Client: How does a binder cover an oily patch when the surrounding surface is rich in negative charge? The site I have in mind mixes leucine, isoleucine and phenylalanine with glutamate and aspartate. It belongs to a response regulator from the Rhizobium/Agrobacterium group, and the binder is a nanobody.

The target sequence: MEKLRILLAEDEPLISIFFAELLVEMGYEVCAIEVTEDAAVEAATRLKPDLLIVDRHLKQGSGIVAVARILKEGPVSYIFMTGDRLVREEVPANAIILQKPFLDADVDQAIHAAMQAAGRPF

The starting nanobody: QVQLQESGGGLVQPGGSLRLSCAASGTTVSIHIMGWYRQAPGKERELVASINGRGNTRYAESVEGRFTISRDNVKNTLYLQMNSLKPEDTAMYYCRDVFEDSWGQGTQVTVSS

Predicted complex (target, then binder):
Amino acid sequence: MEKLRILLAEDEPLISIFFAELLVEMGYEVCAIEVTEDAAVEAATRLKPDLLIVDRHLKQGSGIVAVARILKEGPVSYIFMTGDRLVREEVPANAIILQKPFLDADVDQAIHAAMQAAGRPF
Amino acid sequence: QVQLQESGGGLVQPGGSLRLSCAASGTTVSIHIMGWYRQAPGKERELVASINGRGNTRYAESVEGRFTISRDNVKNTLYLQMNSLKPEDTAMYYCRDVFEDSWGQGTQVTVSS
Repeated sequence: MEKLRILLAEDEPLISIFFAELLVEMGYEVCAIEVTEDAAVEAATRLKPDLLIVDRHLKQGSGIVAVARILKEGPVSYIFMTGDRLVREEVPANAIILQKPFLDADVDQAIHAAMQAAGRPF
Repeated sequence: QVQLQESGGGLVQPGGSLRLSCAASGTTVSIHIMGWYRQAPGKERELVASINGRGNTRYAESVEGRFTISRDNVKNTLYLQMNSLKPEDTAMYYCRDVFEDSWGQGTQVTVSS
């Protein structure tokens, strides 16, 4: 069985490091960790991940814009992360949102929901 | 409104030990990613130790084997046990809730020969 390949876009190093460890323990592969909008788009184009997990705000740019740019090249499952109540800003009504702080169960549920929506692009 | 209050700093001789405490309110230390940082005069603040909600820990290379981060979920308090202290460990030590990006005011640790 091939592991689900995840691109993580998160600019806080402790969150990205610990979150990547959790994803690996759940049986997933973290194929990239990026901190900017442009880097996330470049990595997604090159690596073709199965799932994007992207913070709404990045060091330079927007995770929302990064996902929109990536989707221009084809469908991909995605999850937005956010730490505040601005989660609904400029995202599709049914977008999967992972609210910080999150528990292990929240992550598992979000991934299953995002992958069950496979074939329904952004 | 997260509040973090550090205590336990002081003056200690090389080779000595201190235990820092960070009492928290408005947050739950057992769920959040928590960290201890330090800043020596004229230097940038650096991560010393961190712990996540699962209990996984990470340490700066310079303190590994000497410092231990832990927490007491009942008291909602984060700890840093500092052993084999060196003059290079002299700094202001800060507690941080990473998800909230909230900091305490700091506690001074001074290691002098």

Consultant: Nonpolar groups benefit from being shielded from water, while charged groups need either water or a partner, so a binder has to serve both. Here the target's helical L14, I15, I17 and F18 form the patch, with the acids E12, E21, E25 and D104 nearby and K100 and P101 in a loop. Numbering is sequential along each chain and follows no antibody scheme. Every structure and binding effect we discuss is computed, and none is measured.

Client: The first round is F99Y in CDR3, the nanobody's third binding loop. Its F99 rests against the target's I15, K100 and P101. What does adding a hydroxyl do?

Consultant: It is predicted to strengthen binding, so this variant becomes the current lead. Y99 touches the same residues. The hydroxyl may suit a partly exposed position, though the contacts alone don't explain the gain.

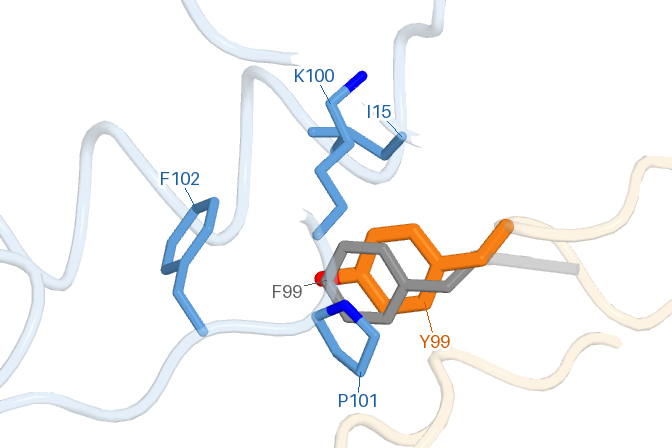
F99Y is shown with the old side chain in gray, the new one in orange, and target residues I15, K100, P101 and F102 in blue. The close-ups each come from a single predicted structure, whose polar contacts are dashed; the description keeps to bonds found in a majority of the models.

Client: In CDR2, the binder's R54 forms salt bridges with the target's E25 and D104 and lies against D104. What about R54P?

Consultant: Predicted affinity falls. Proline only grazes D104, and losing the pairing of opposite charges is the likely cost. Proline may also constrain the loop.

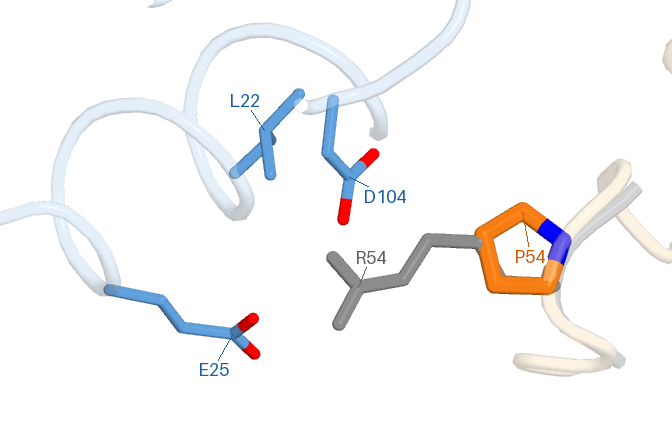
R54P is shown beside target residues L22, E25 and D104.

Client: And D101N? The binder's D101, in CDR3, has no stable contact with the target.

Consultant: The mutation is predicted to be tolerated, with essentially no change, and the current lead stays. N101 makes no lasting contact either, which probably explains why removing the charge matters so little.

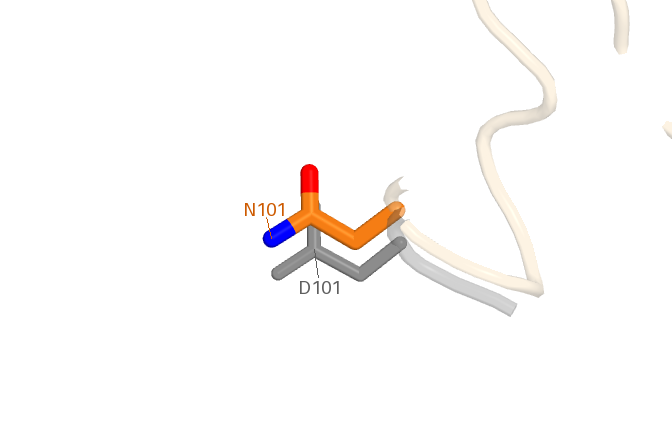
D101N is shown with no target residue near enough to draw.

Client: Next come R54I, R58K and Y99F together. R54 pairs with its two acids, and Y99 meets I15 and the target's loop. R58, in CDR2, lies on the target's I17 and F18 and pairs with E21.

Consultant: This set is predicted to weaken binding severely, and the nanobody can't be placed reliably. Removing R54's charge and reversing the tyrosine gain could both contribute, while the effect of lysine can't be separated out.

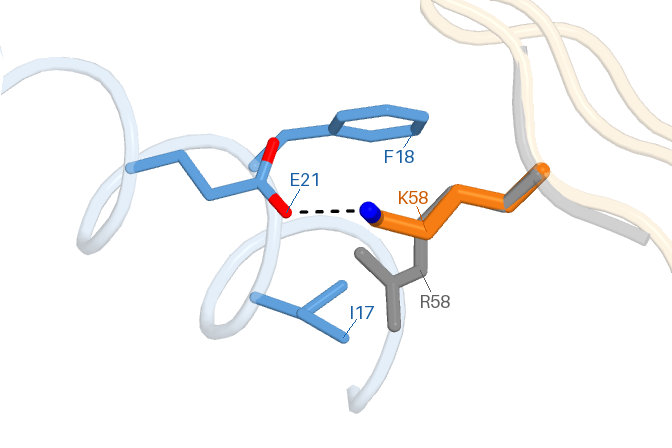
R58K is shown beside target residues I17, F18 and E21.

Client: What of H32G, R54G and N56L? Besides R54 with its salt bridges, this changes H32 in CDR1, which brushes the target's P101, and N56 in CDR2, which brushes F18.

Consultant: Together they are expected to hurt badly. G32 still skims P101 and L56 settles against F18, but G54 loses its hold on the target. The added nonpolar contact apparently can't offset the missing salt bridges, and the glycines may loosen the loops.

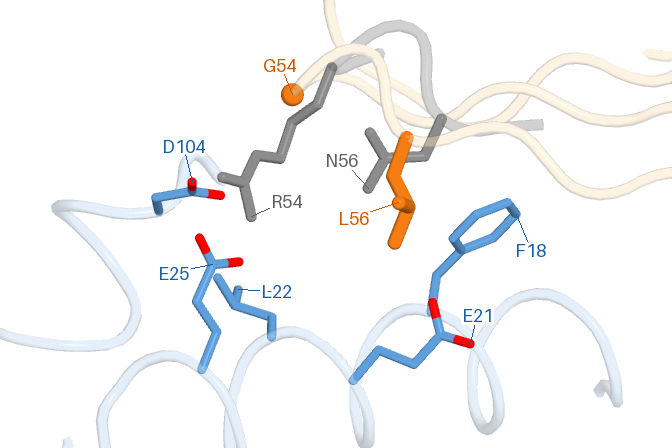
R54G and N56L appear with target residues F18, E21, L22, E25 and D104.

Client: How about the aromatic set H32F, I51Y and N52F? H32 lightly touches the target's P101. In CDR2, I51 just reaches the target's F18, while N52 sits against it.

Consultant: Predicted affinity falls steeply. F32 lies on P101, F52 covers L14, I17 and F18, and Y51 has no steady partner. The binder's R54 also gains F18, and N56 hydrogen-bonds to E21. However, its I31 loses P101, and S50 and R58 lose F18. The rings may be displacing neighbors that already fit.

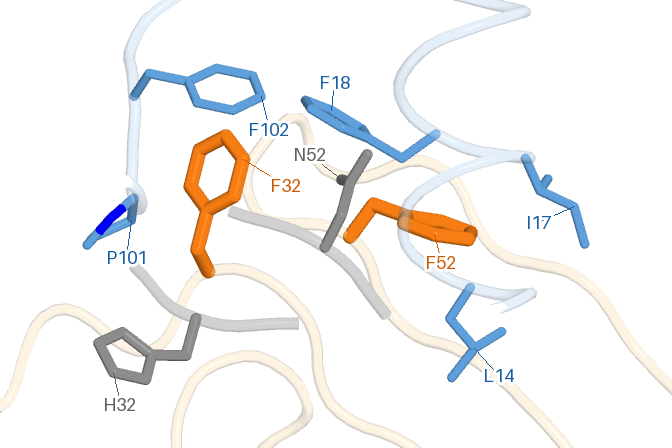
N52F and H32F appear with target residues L14, I17, F18, P101 and F102.

Client: T28D adds a charge in CDR1, where T28 makes no consistent contact with the target. Does it matter?

Consultant: Predicted affinity holds about level, so the current lead is unchanged. D28 also stays clear of the target. The binder's R54 loses its packing against D104, apparently at little cost.

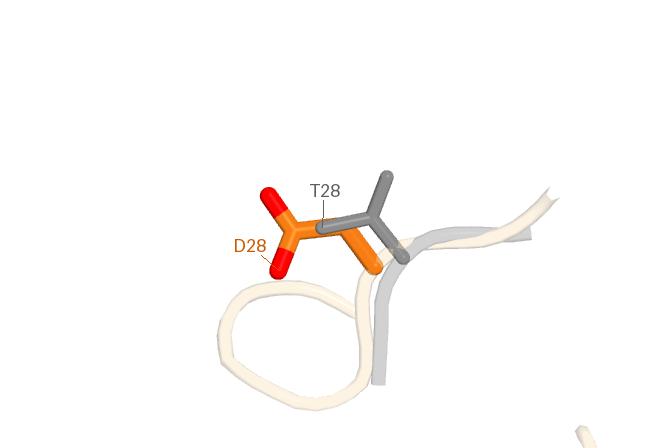
T28D is shown with no target residue within drawing range.

Client: What happens with R54W alone, putting a large ring where arginine pairs with the target's E25 and D104?

Consultant: It is predicted to be highly damaging, and no trustworthy bound arrangement emerges. Tryptophan can't form salt bridges. Since it fares worse than proline, which also lacks the charge, its bulk may be an added burden.

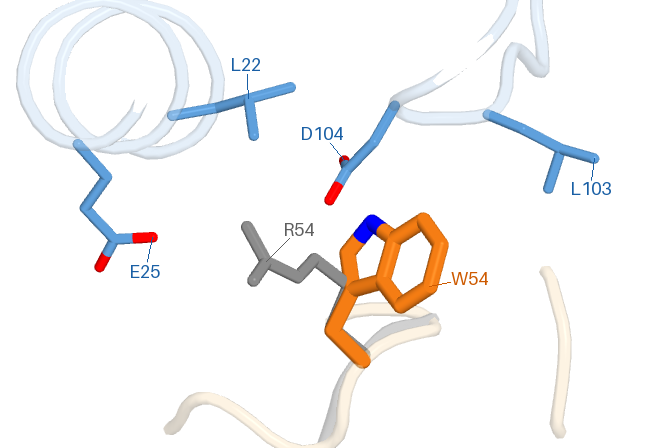
R54W is shown beside target residues L22, E25, L103 and D104.

Client: Now R54L, R58Y and R96H. R54 pairs with the target's E25 and D104, R58 pairs with E21 while covering I17 and F18, and R96 in CDR3 pairs with E12.

Consultant: The combination is predicted to diminish binding greatly, leaving the nanobody's position uncertain. Removing so much positive charge opposite an acidic surface is a plausible cause, but this doesn't show that each arginine is needed.

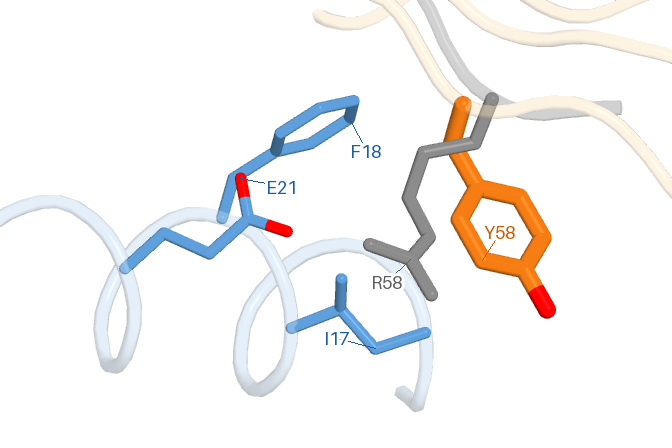
R58Y is shown beside target residues I17, F18 and E21.

Client: Consider I33Y, S50F and N52W. I33 in CDR1 contacts the target's L14, I15 and F18, S50 in CDR2 contacts L14 and F18, and N52 contacts F18.

Consultant: These are expected to hurt a great deal. There is no dependable model of the complex to read contacts from, but three larger side chains probably overcrowd the space over the helix.

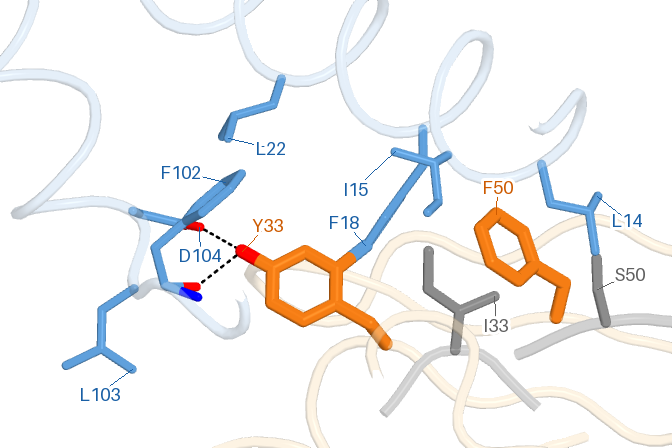
I33Y and S50F appear with target residues L14, I15, F18, L22, F102, L103 and D104.

Client: And I33E, S50W and N52Y, replacing the same residues over the target's L14, I15 and F18?

Consultant: Again predicted affinity falls sharply, with no convincing placement. Crowding may recur, and glutamate would put a charge against nonpolar surface, where little repays its loss of water.

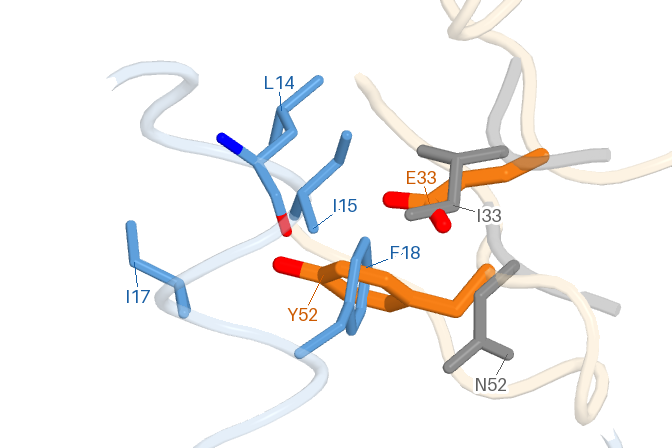
I33E and N52Y, laid onto the earlier design's pose, appear with target residues L14, I15, I17 and F18.

Client: What about I33M by itself? Isoleucine there touches the target's L14, I15 and F18, and methionine is also nonpolar.

Consultant: It is predicted to weaken binding markedly. M33 reaches the same residues, and the binder's R54 gains L22, but S50 loses F18. Those shifts hardly explain so large a drop. Perhaps branched isoleucine fills this space better than a longer, more flexible chain.

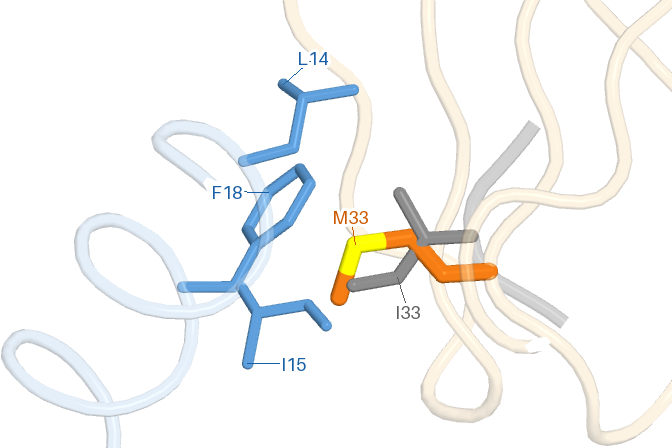
I33M is shown beside target residues L14, I15 and F18.

Client: Next are I51L, R54L and R96Y. I51 grazes the target's F18, R54 bridges to E25 and D104, and R96 bridges to E12.

Consultant: That set is predicted to be very damaging. The nanobody shifts, bringing its I31 onto the target's L103 and its R58 against E21. L51 still grazes F18, L54 lies on L103 and D104, and Y96 scarcely reaches E12. The new packing seems a poor substitute for the lost charge pairs.

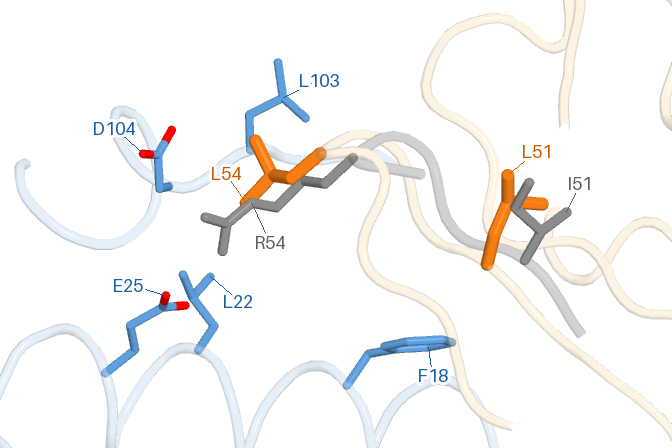
R54L and I51L appear with target residues F18, L22, E25, L103 and D104.

Client: How does Y99K fare, given that the tyrosine lies against the target's I15, K100 and P101?

Consultant: Predicted affinity falls a long way. Lysine keeps only the P101 contact. It probably lacks the breadth to span helix and loop as a ring does, and the target's K100 may repel it.

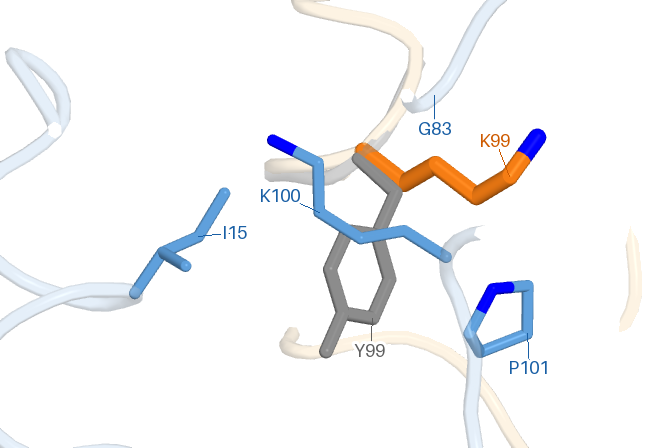
Y99K is shown beside target residues I15, G83, K100 and P101.

Client: Take I33M, N56F and V98A. I33 sits on the target's L14, I15 and F18, N56 skims F18, and V98 in CDR3 meets E12, L14 and I15.

Consultant: They are predicted to diminish binding substantially. M33 and S50 both lose L14, A98 loses E12, and F56 still only skims F18. The binder's Y37 gains a hydrogen bond to E12 and R58 leans on E21, yet thinner coverage of the oily patch may outweigh that. I33M alone already carries a large predicted penalty, so the other two are hard to judge.

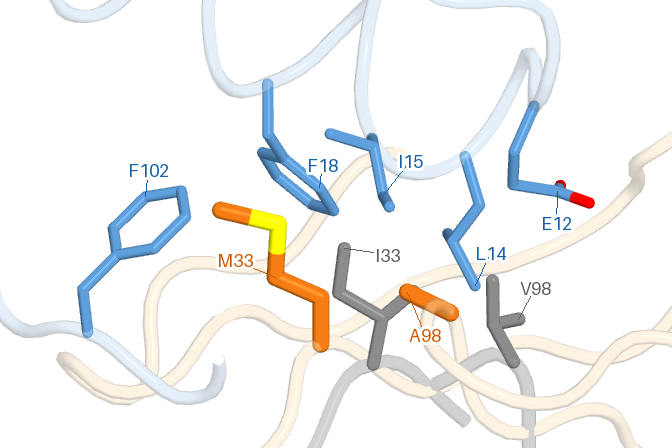
I33M and V98A appear with target residues E12, L14, I15, F18 and F102.

Client: What does R96G do alone, at the arginine that pairs with the target's E12?

Consultant: It is expected to hurt severely, and the complex can't be modelled with confidence. That suggests an important salt bridge, although glycine could also destabilize the base of CDR3.

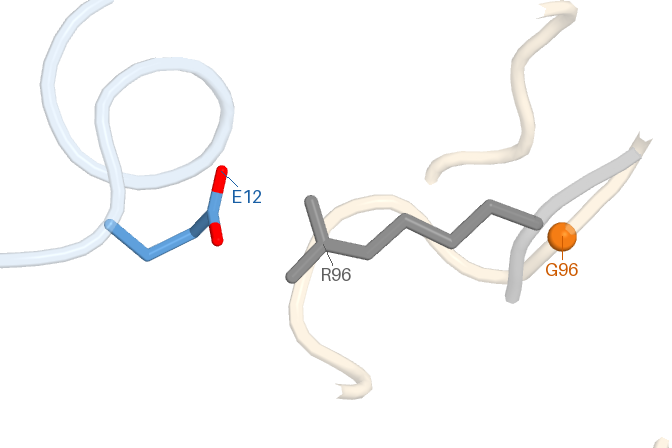
R96G, laid onto the earlier design's pose, appears with target residue E12.

Client: Now T28D, R58I and D101N. The binder's T28 and D101 have no stable target contacts, while R58 covers the target's I17 and F18 and pairs with E21.

Consultant: This combination is predicted to boost binding, and all three mutations join Y99 in the current lead. I58 keeps I17 and F18 without the salt bridge, and D28 and N101 remain off the interface. Isoleucine may suit that nonpolar surface better than arginine. The other two look neutral singly, but R58I never appears alone, so the credit belongs to the set.

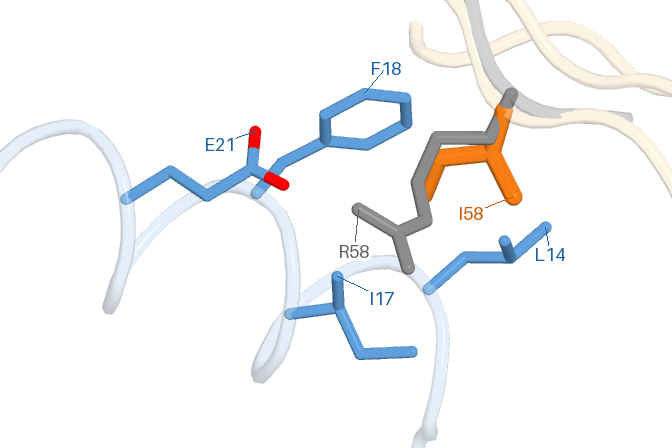
R58I is shown beside target residues L14, I17, F18 and E21.

Client: From that lead, what about H32A, N56L and R96N? H32 brushes the target's P101, N56 now rests on F18, and R96 pairs with E12.

Consultant: They are predicted to weaken binding greatly. L56 keeps F18, but neither A32 nor N96 holds a target contact. Losing the E12 salt bridge is a reasonable explanation, consistent with every other replacement of R96, though this round doesn't isolate it.

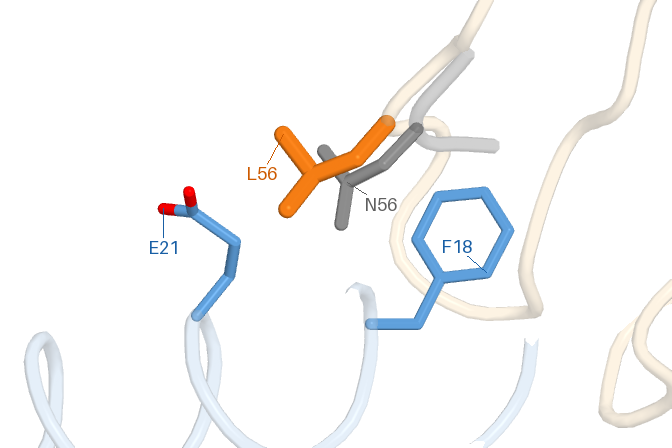
N56L is shown beside target residues F18 and E21.

Client: Which design comes out best overall?

Consultant: The one carrying T28D, R58I, F99Y and D101N. Its predicted binding is far better than the starting nanobody's, with moderate confidence in the modelled interface. Whether it really binds is unknown.

Its sequence: QVQLQESGGGLVQPGGSLRLSCAASGTDVSIHIMGWYRQAPGKERELVASINGRGNTIYAESVEGRFTISRDNVKNTLYLQMNSLKPEDTAMYYCRDVYENSWGQGTQVTVSS

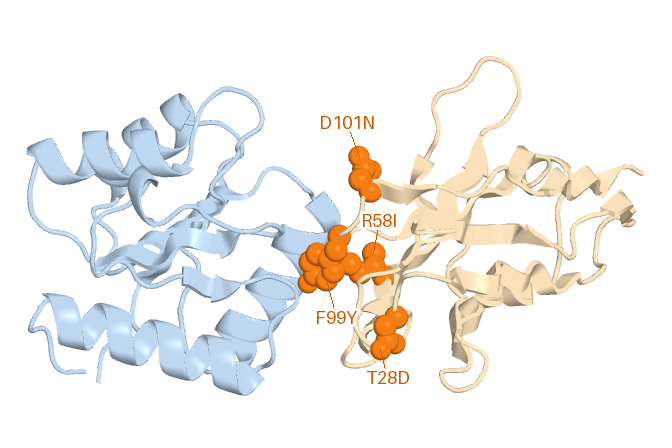
The whole final complex is shown with the target in pale blue, the binder in pale orange, and side chains that differ from the start as orange spheres.

Client: So what does this target want from a binder?

Consultant: The predictions favor a closely fitted nonpolar center flanked by positive charges. Over the target's L14, I15, I17 and F18, the binder places I33, the framework residue L47, I58 and V98, along with the compact S50, N52 and N56. The clearest preference there is for isoleucine at 33, since the others are never changed singly. At the edges, the predictions favor R96 for the target's E12, R54 for E25 and D104, and an aromatic ring at 99, preferably tyrosine, against I15, K100 and P101. The salt bridge to E21 appears dispensable when position 58 keeps its nonpolar contacts.

They argue against removing the arginine at 54 or 96, putting methionine at 33 or lysine at 99, and loading several large rings around 33, 50 and 52. In these models, extra contacts tend not to pay when they cost the packing or the key charge pairs already in place.